The surface covered by the binder is a group of strands with loops along their edge, where hydrophobic side chains lie among acidic and other polar ones. It belongs to an endospore appendages core domain-containing protein from an unclassified Bacillus.

Target sequence: MREEKHKKSDCDCEKKPIKKPLSPPKPKPTSPTTSPVRDCCPPCDEIEIICTKLCGNLFLDQDVHYLEIWKKELNVKTIVTVSVFNSATSTTFLRVTVYRFGQSSIVFKVPRGNTLSATVEGVTTISVAREEDGVTEGTFCLEICFPFSDKTFFFN

The starting design is a 67-residue minibinder: HNYVYFPGKVGKIFRRFMRALLRMQRDPQNAERYRRRARRLFRKLMKIGSPEQRKEVEAIWRLLRNQ

Predicted structure:
Amino acid sequence: MREEKHKKSDCDCEKKPIKKPLSPPKPKPTSPTTSPVRDCCPPCDEIEIICTKLCGNLFLDQDVHYLEIWKKELNVKTIVTVSVFNSATSTTFLRVTVYRFGQSSIVFKVPRGNTLSATVEGVTTISVAREEDGVTEGTFCLEICFPFSDKTFFFN
Amino acid sequence: HNYVYFPGKVGKIFRRFMRALLRMQRDPQNAERYRRRARRLFRKLMKIGSPEQRKEVEAIWRLLRNQ
């Protein structure tokens, strides 16, 4: 059982064959010159990557010292690109903390008037805090991605 | 990180649920049609799934339903 992942070469592997799953024997053979996909990478199950975006506003002051802007609820490993803008009207840095499963957190600080981003694997929680007392405002956007496969994870 | 498995008949319905969500994202012109299909499939999965399967399906639905 087995289908591929490299950048394409000049092969138009669409769906095979080959198209077909690599199921054993039943699939039709694919001609090297014309096959629609196929089968450049059988029997790999195709993995789709599902991504979604979440954006919001940030306003932190004497009453709200930090915000948990996202917490993972899925059991699959996620990759998140977090982007945080700190408005020029803020009084201090925004500190972004990206917590990971089984690893130390990734921390970065966004200066006023600037946007910084990070792409992090294995994210469990993301928080944003003002670095010092004062008022900060800005925005955030997250792109949250995870894999889905039709064939590998739904046996029977 | 442990995957939740969706075998058998529940798995067939789960695949249709995930495909409806993917098509909703990829076909904005028909997004509301696919959202309704995904919602019907979500409701079916909540009736027939195991507790672990229902929790995972619910988390996926909350993340993607408005995309």
């Amino acid at each position: 059982m087995r289908e591929e992942k490299h950048k394409k070469s000049d092969c138009d592997c669409e769906k095979k064959p080959i198209k077909k799953p690599l199921s054993p024997p039943k699939p039709k053979p694919t001609s090297p010159t014309t096959s629609p996909v196929r089968d450049c990478c059988p029997p790999c199950d195709e993995i789709e990557i599902i991504c979604t975006k979440l954006c919001g506003n940030l306003f932190l002051d004497q009453d709200v010292h930090y915000l948990e802007i996202w917490k993972k609820e899925l059991n699959v490993k996620t990759i998140v690109t977090v982007s945080v803008f700190n408005s020029a009207t803020s009084t201090t840095f925004l500190r972004v903390t990206v917590y990971r499963f089984g690893q130390s957190s990734i921390v970065f600080k966004v200066p006023r008037g600037n946007t910084l981003s990070a792409t992090v694997e294995g994210v469990t929680t993301i928080s944003v805090a003002r670095e010092e007392d004062g008022v900060t405002e800005g925005t955030f956007c997250l792109e949250i991605c995870f894999p889905f496969s039709d064939k590998t994870f739904f046996f029977n | 990180h442990n995957y939740v498995y969706f075998p058998g008949k529940v798995g067939k319905i789960f695949r249709r649920f995930m495909r409806a969500l993917l098509r909703m994202q990829r076909d904005p012109q028909n997004a509301e049609r696919y959202r309704r299909r995904a919602r019907r499939l979500f409701r079916k999965l909540m009736k027939i799934g195991s507790p672990e399967q229902r929790k995972e399906v619910e988390a996926i639905w909350r993340l993607l339903r408005n995309q």

Its first helix lies against target Glu48, Ile50, Phe148 and Asp150, and its third against target Thr52, Glu73 to Asn75, Ile144 and Phe146. All structures and binding outcomes here are computed predictions, not laboratory measurements. Each design is made from, and compared with, the incumbent, meaning the best design so far.

## Design 1

Binder Gln67, the last residue, changes to Asn. The glutamine hydrogen-bonds to target Thr52 and the backbone of Lys53. The design is expected to be a stronger binder and becomes the incumbent. Asn67 keeps the Thr52 bond but takes the backbone of target Cys51 as its other partner, suggesting that the shorter amide fits this strand better.

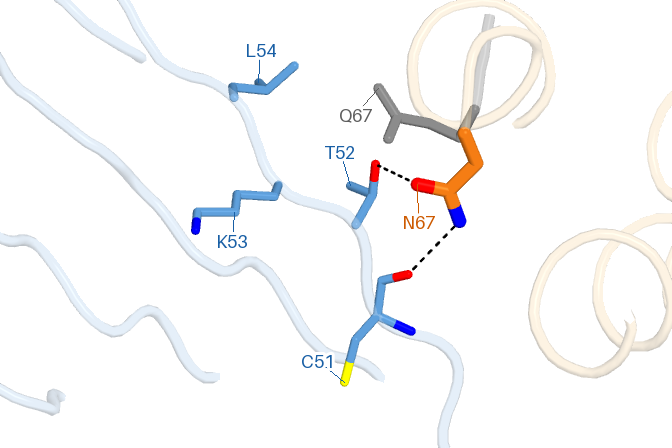
Gln67 to Asn near target Cys51, Thr52, Lys53 and Leu54, with the old side chain gray, the new one orange and target residues blue. Each close-up shows one of several predicted models, with close polar atoms joined by dashes; a bond that most other predictions lack is treated as absent in the text.

## Design 2

In the binder's N-terminal loop, His1 changes to Gln and Val4 to Leu. His1 has no lasting target contact, and Val4 touches target Asn75. Predicted binding is improved, and both changes are carried forward.

The binder shifts position. Leu4 reaches target Val76, Phe146 and Phe148 and pairs its backbone with Pro147 and Ser149, while Gln1 touches Asn75 and pairs with the Lys77 backbone. Binder Tyr3 also gains target Ile47, Pro147 and Phe148. A better-anchored loop is the likely benefit, though neither change can be credited alone.

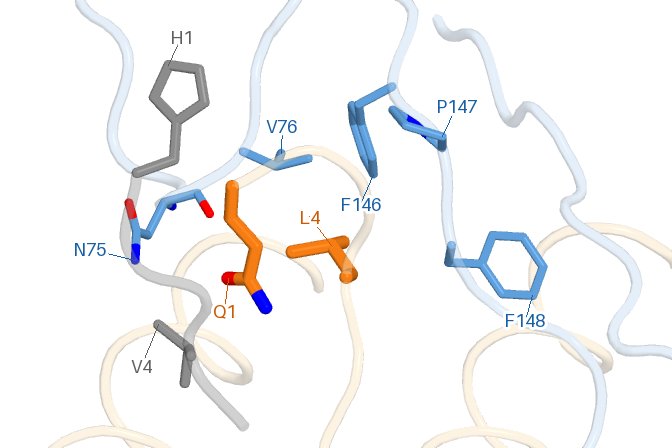
Val4 to Leu and His1 to Gln near target Asn75, Val76 and Phe146 to Phe148, with the old binder overlaid on the new pose.

## Design 3

Binder Tyr5, a loop residue with no regular partner, changes to Arg. Leu22, which lies in the first helix against target Glu48, Ile50 and Phe148, changes to Lys. The pair is predicted to diminish binding greatly. In a shifted pose, Arg5 touches target Phe155, and Lys22 forms a salt bridge with Glu48 but leaves Ile50 and Phe148. The bridge may be poor compensation for that hydrophobic contact, although Arg5 could also be responsible.

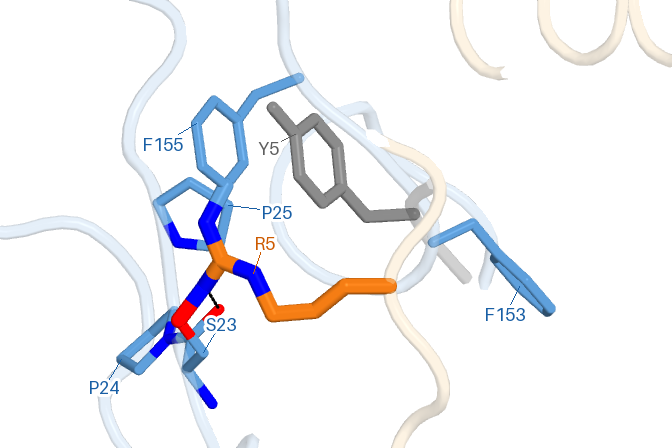
Tyr5 to Arg near target Phe153 and Phe155, with the old binder superposed on the new pose.

## Design 4

Binder Arg19 changes to Val and Leu63 to Gly. Arg19, in the first helix, makes a salt bridge with target Asp150, while Leu63, in the third, rests on Thr52 and Phe146. This design scores far below the incumbent. No reliable binding arrangement emerges, so new contacts cannot be assigned. Valine cannot form the bridge, and glycine both removes a hydrophobic side chain and tends to destabilize helices; either could matter.

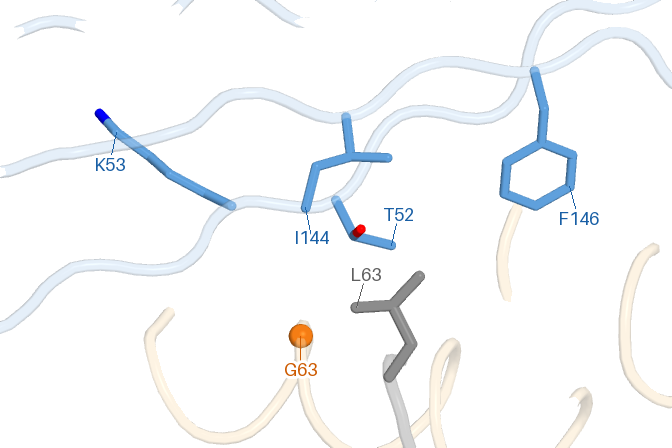
Leu63 to Gly near target Thr52, Lys53, Ile144 and Phe146.

## Design 5

In the binder's first helix, Val10 changes to Ile, Met18 to Val and Leu22 to Lys. Val10 has no persistent target contact, whereas Met18 and Leu22 both cover target Ile50 and Phe148. Predicted binding is sharply reduced. Ile10 still has no partner, Val18 loses Ile50, and Lys22 bridges to Glu48 but loses Phe148. Thinner coverage of this hydrophobic patch is a plausible cause.

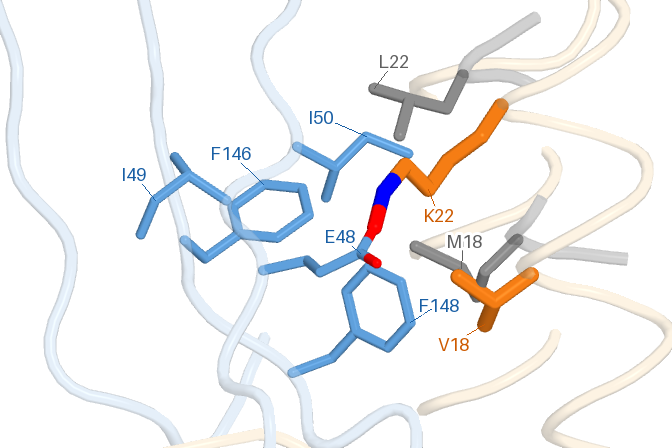
Leu22 to Lys and Met18 to Val near target Glu48, Ile49, Ile50, Phe146 and Phe148.

## Design 6

Binder Leu64, which meets target Ile50 and Thr52 from the third helix, changes to Phe. The change is predicted to be tolerated, with no clear gain, and the incumbent stays. The ring adds contacts with target Cys51 and Phe146, while binder Gln25 loses Ile50. There appears to be room for a larger hydrophobic residue, but extra contact does not guarantee a benefit.

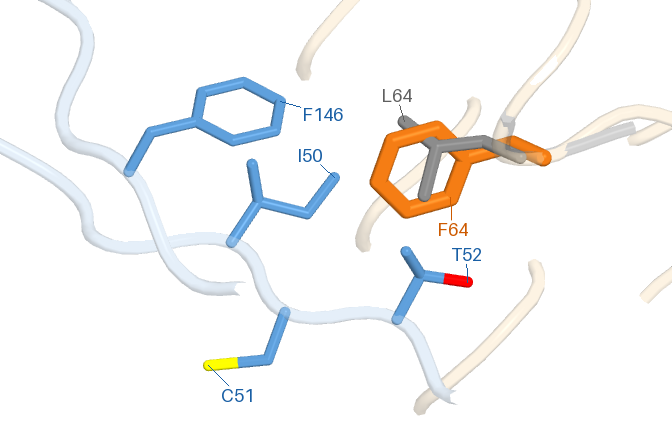
Leu64 to Phe near target Ile50, Cys51, Thr52 and Phe146.

## Design 7

Binder Glu56, in the third helix beside target Asn75, changes to Leu. The result is expected to be a much weaker binder. Leu56 only grazes target Leu74, the pose moves, and binder Gln1 and Tyr3 lose some of their contacts. The exposed Asn75 loop probably prefers a polar neighbor that can accept hydrogen bonds, which leucine's side chain cannot do.

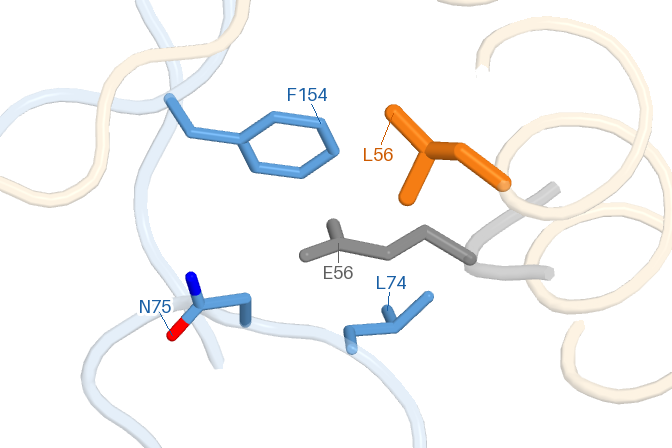
Glu56 to Leu near target Leu74, Asn75 and Phe154.

## Design 8

Binder Leu64, in contact with target Ile50 and Thr52, changes to Asn. The design scores below the incumbent. Asn64 hydrogen-bonds to Thr52 but no longer reaches Ile50, and neighboring binder Leu63 loses target Phe146. Since phenylalanine is tolerated here, hydrophobic contact seems to be worth more than the added hydrogen bond.

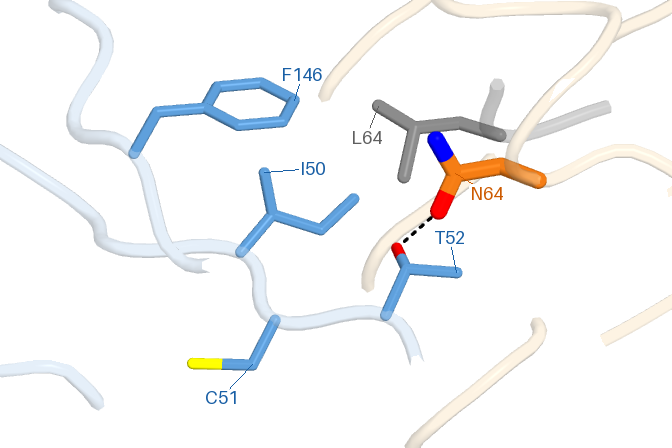
Leu64 to Asn near target Ile50, Cys51, Thr52 and Phe146.

## Design 9

Binder Met18, which covers target Ile50 and Phe148, changes to Ile. This single change is predicted to be severely damaging. Ile18 touches the same residues, so its own contacts do not explain the result, but binder Leu4 and Arg15 lose interactions with target Ser149. Like valine, isoleucine branches close to the backbone and may fit less well than flexible methionine.

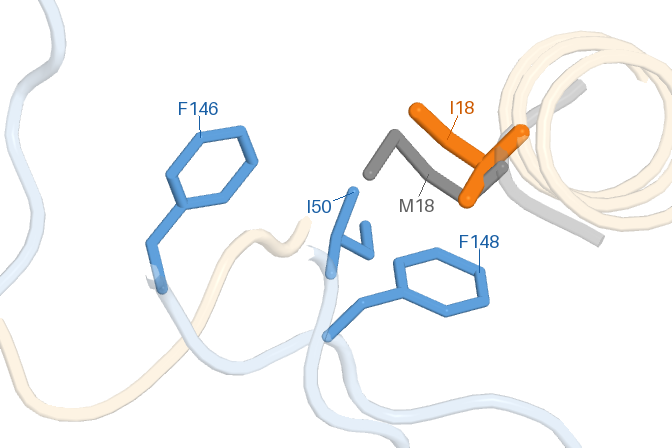
Met18 to Ile near target Ile50, Phe146 and Phe148.

## Design 10

Binder Leu4 changes to Phe and Ile60 to Val. Leu4 sits against target Val76, Phe146 and Phe148, and Ile60, in the third helix, against Leu74. Predicted binding falls steeply. Phe4 retains the leucine's contacts and adds Leu74, Val60 only brushes Leu74 and Phe146, and binder Leu22 loses Phe148. The ring may crowd the interface, or valine may be too short; this design cannot distinguish the two.

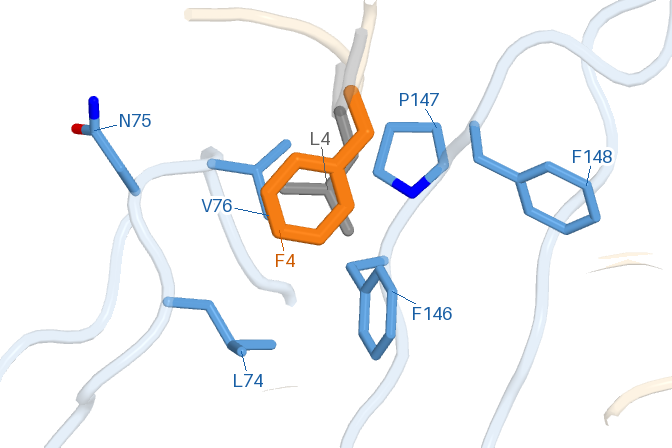
Leu4 to Phe near target Leu74 to Val76 and Phe146 to Phe148.

## Design 11

Binder Gln1 changes to Glu, Gln25 to Thr and Leu64 to Met. Gln1 contacts target Asn75 and Lys77, Gln25 in the first helix touches Ile50 and hydrogen-bonds to the Cys51 backbone, and Leu64 meets Ile50 and Thr52. Together the changes are predicted to boost binding, and this design becomes the incumbent.

Glu1 and Thr25 make only marginal contact. Met64 adds target Phe146, and binder Leu63 regains Ile144. A snugger third helix may be the reason, but Phe64 also reaches Phe146 without benefit, and none of these changes is tested alone.

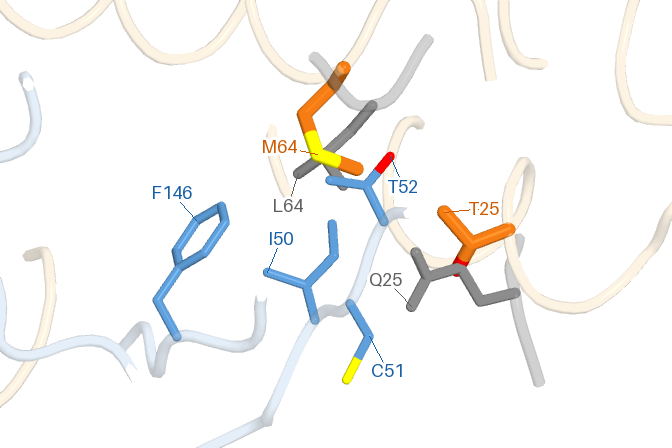
Leu64 to Met and Gln25 to Thr near target Ile50, Cys51, Thr52 and Phe146.

## Design 12

Binder Glu1 changes to Pro, Met18 to Gln and Leu21 to Met. Glu1 skims target Asn75 to Lys77, Met18 covers Ile50 and Phe148, and Leu21 in the first helix lightly touches Ile50. A much weaker binder is expected, and its placement on the target is uncertain. A polar amide at the sensitive position 18 is the leading suspect, though the other changes may contribute.

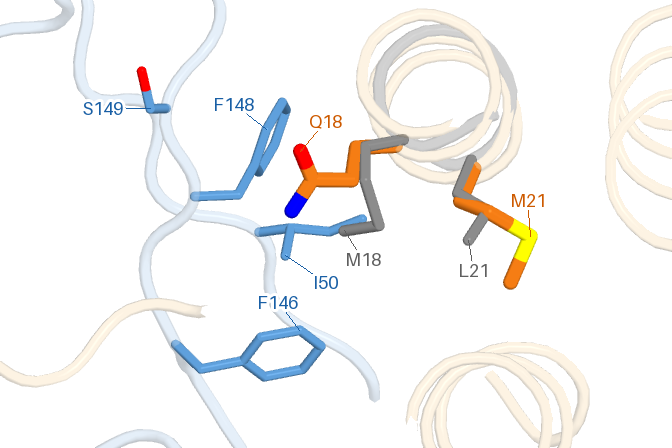
Met18 to Gln and Leu21 to Met near target Ile50, Phe146, Phe148 and Ser149, with the variant overlaid on the earlier pose.

## Design 13

Binder Tyr5 changes to Val, Met18 to Lys and Arg62 to Asn. Tyr5 lies against target Ser149 and Phe153, Met18 against Ile50 and Phe148, and Arg62 in the third helix forms a salt bridge with Glu73. The combination scores far below the incumbent.

The pose shifts, with Val5 touching target Phe155 and Asn62 finding no steady partner. Lys18 leaves Ile50 and hydrogen-bonds to the backbones of Ser149 and Lys151. These bonds apparently cannot offset the lost hydrophobic contacts and salt bridge.

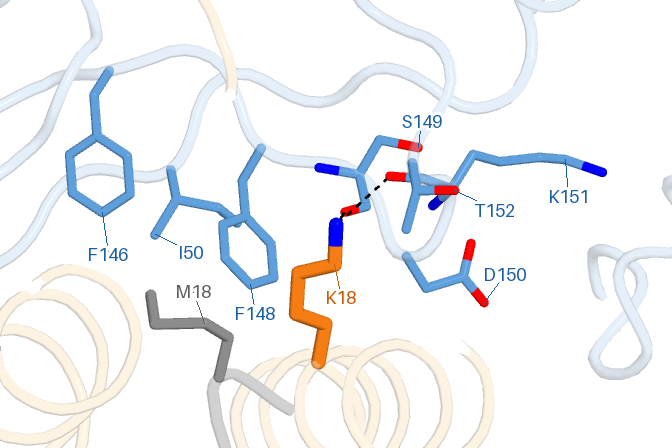
Met18 to Lys near target Ile50, Phe146 and Phe148 to Thr152.

## Design 14

Binder Leu21, at the fringe of target Ile50, changes to Gln, and Arg62, paired with target Glu73, changes to Phe. Predicted binding is reduced. Gln21 remains peripheral, Phe62 makes no lasting contact, and binder Tyr5 loses target Phe153. The missing salt bridge is the simplest explanation, but Gln21 could also affect the binder's own fold.

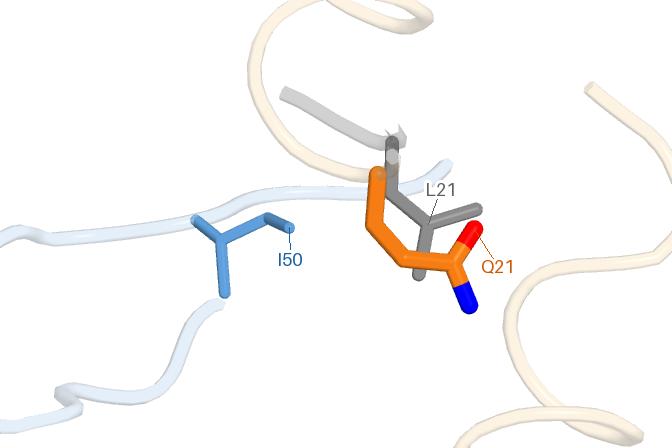
Leu21 to Gln near target Ile50.

## Design 15

Binder Leu63, nestled against target Thr52, Ile144 and Phe146, changes to Lys. The change is predicted to diminish binding drastically, and no dependable pose is found. Burying a charge on this largely nonpolar patch is probably costly. Together with the glycine variant, this suggests that the position needs hydrophobic bulk.

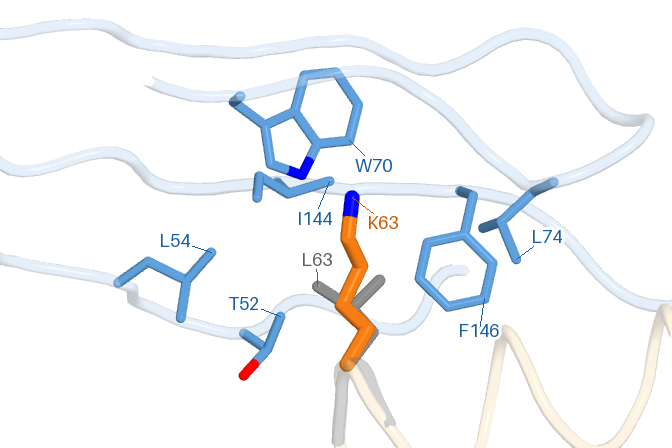
Leu63 to Lys near target Thr52, Trp70, Leu74, Ile144 and Phe146, with the variant superposed on the earlier pose.

## Design 16

Binder Glu1, in slight contact with target Asn75 to Lys77, changes to Ile. Predicted binding is essentially unchanged, and the incumbent is kept. Ile1 touches Asn75 and restores the backbone bond to Lys77, which suggests that these terminal contacts contribute little.

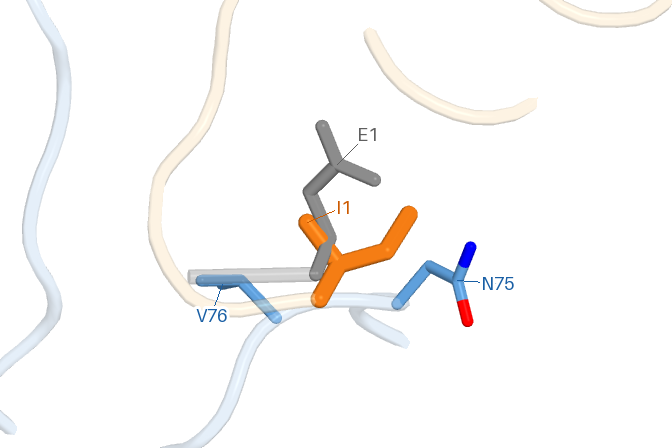
Glu1 to Ile near target Asn75 and Val76.

## What the target favors

The best design overall is design 11: ENYLYFPGKVGKIFRRFMRALLRMTRDPQNAERYRRRARRLFRKLMKIGSPEQRKEVEAIWRLMRNN

It differs from the start by His1 to Glu, Val4 to Leu, Gln25 to Thr, Leu64 to Met and Gln67 to Asn. It is expected to be a far stronger binder than the starting design, and its interface is modelled with confidence.

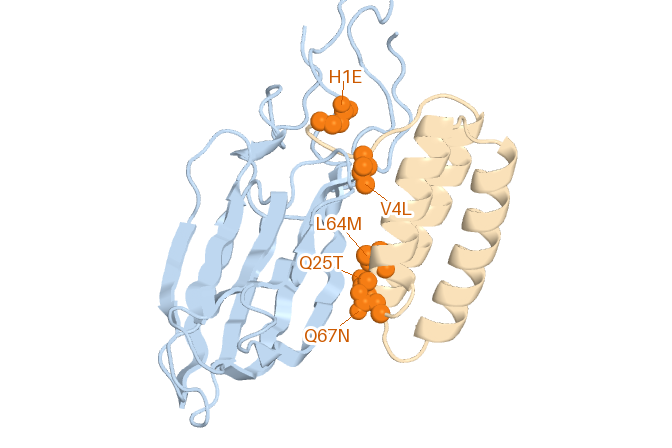
The final complex, with the target pale blue, the binder pale orange and side chains that differ from the start as orange spheres.

The predictions favor well-fitted hydrophobic side chains over target Ile50, Ile144, Phe146 and Phe148. Single changes give the clearest evidence: binder position 18 prefers methionine even to isoleucine, position 63 prefers leucine to lysine, and position 64 accepts leucine or phenylalanine better than asparagine, with methionine in the best design. Combined changes also support Leu4, Leu22 and Ile60. Binder Tyr3 and Tyr5 extend the modelled interface to target Phe153.

Around this center, the predictions favor polar partners: binder Glu56 at target Asn75, and the short amide of Asn67 at Thr52. Binder Arg19, Arg26 and Arg62 pair with target Asp150, Glu48 and Glu73, respectively, although none is tested alone. Position 1 appears permissive. The changes to avoid, by these predictions, are charged, polar or undersized residues in the hydrophobic center, early branching at position 18, and a hydrophobic replacement for Glu56.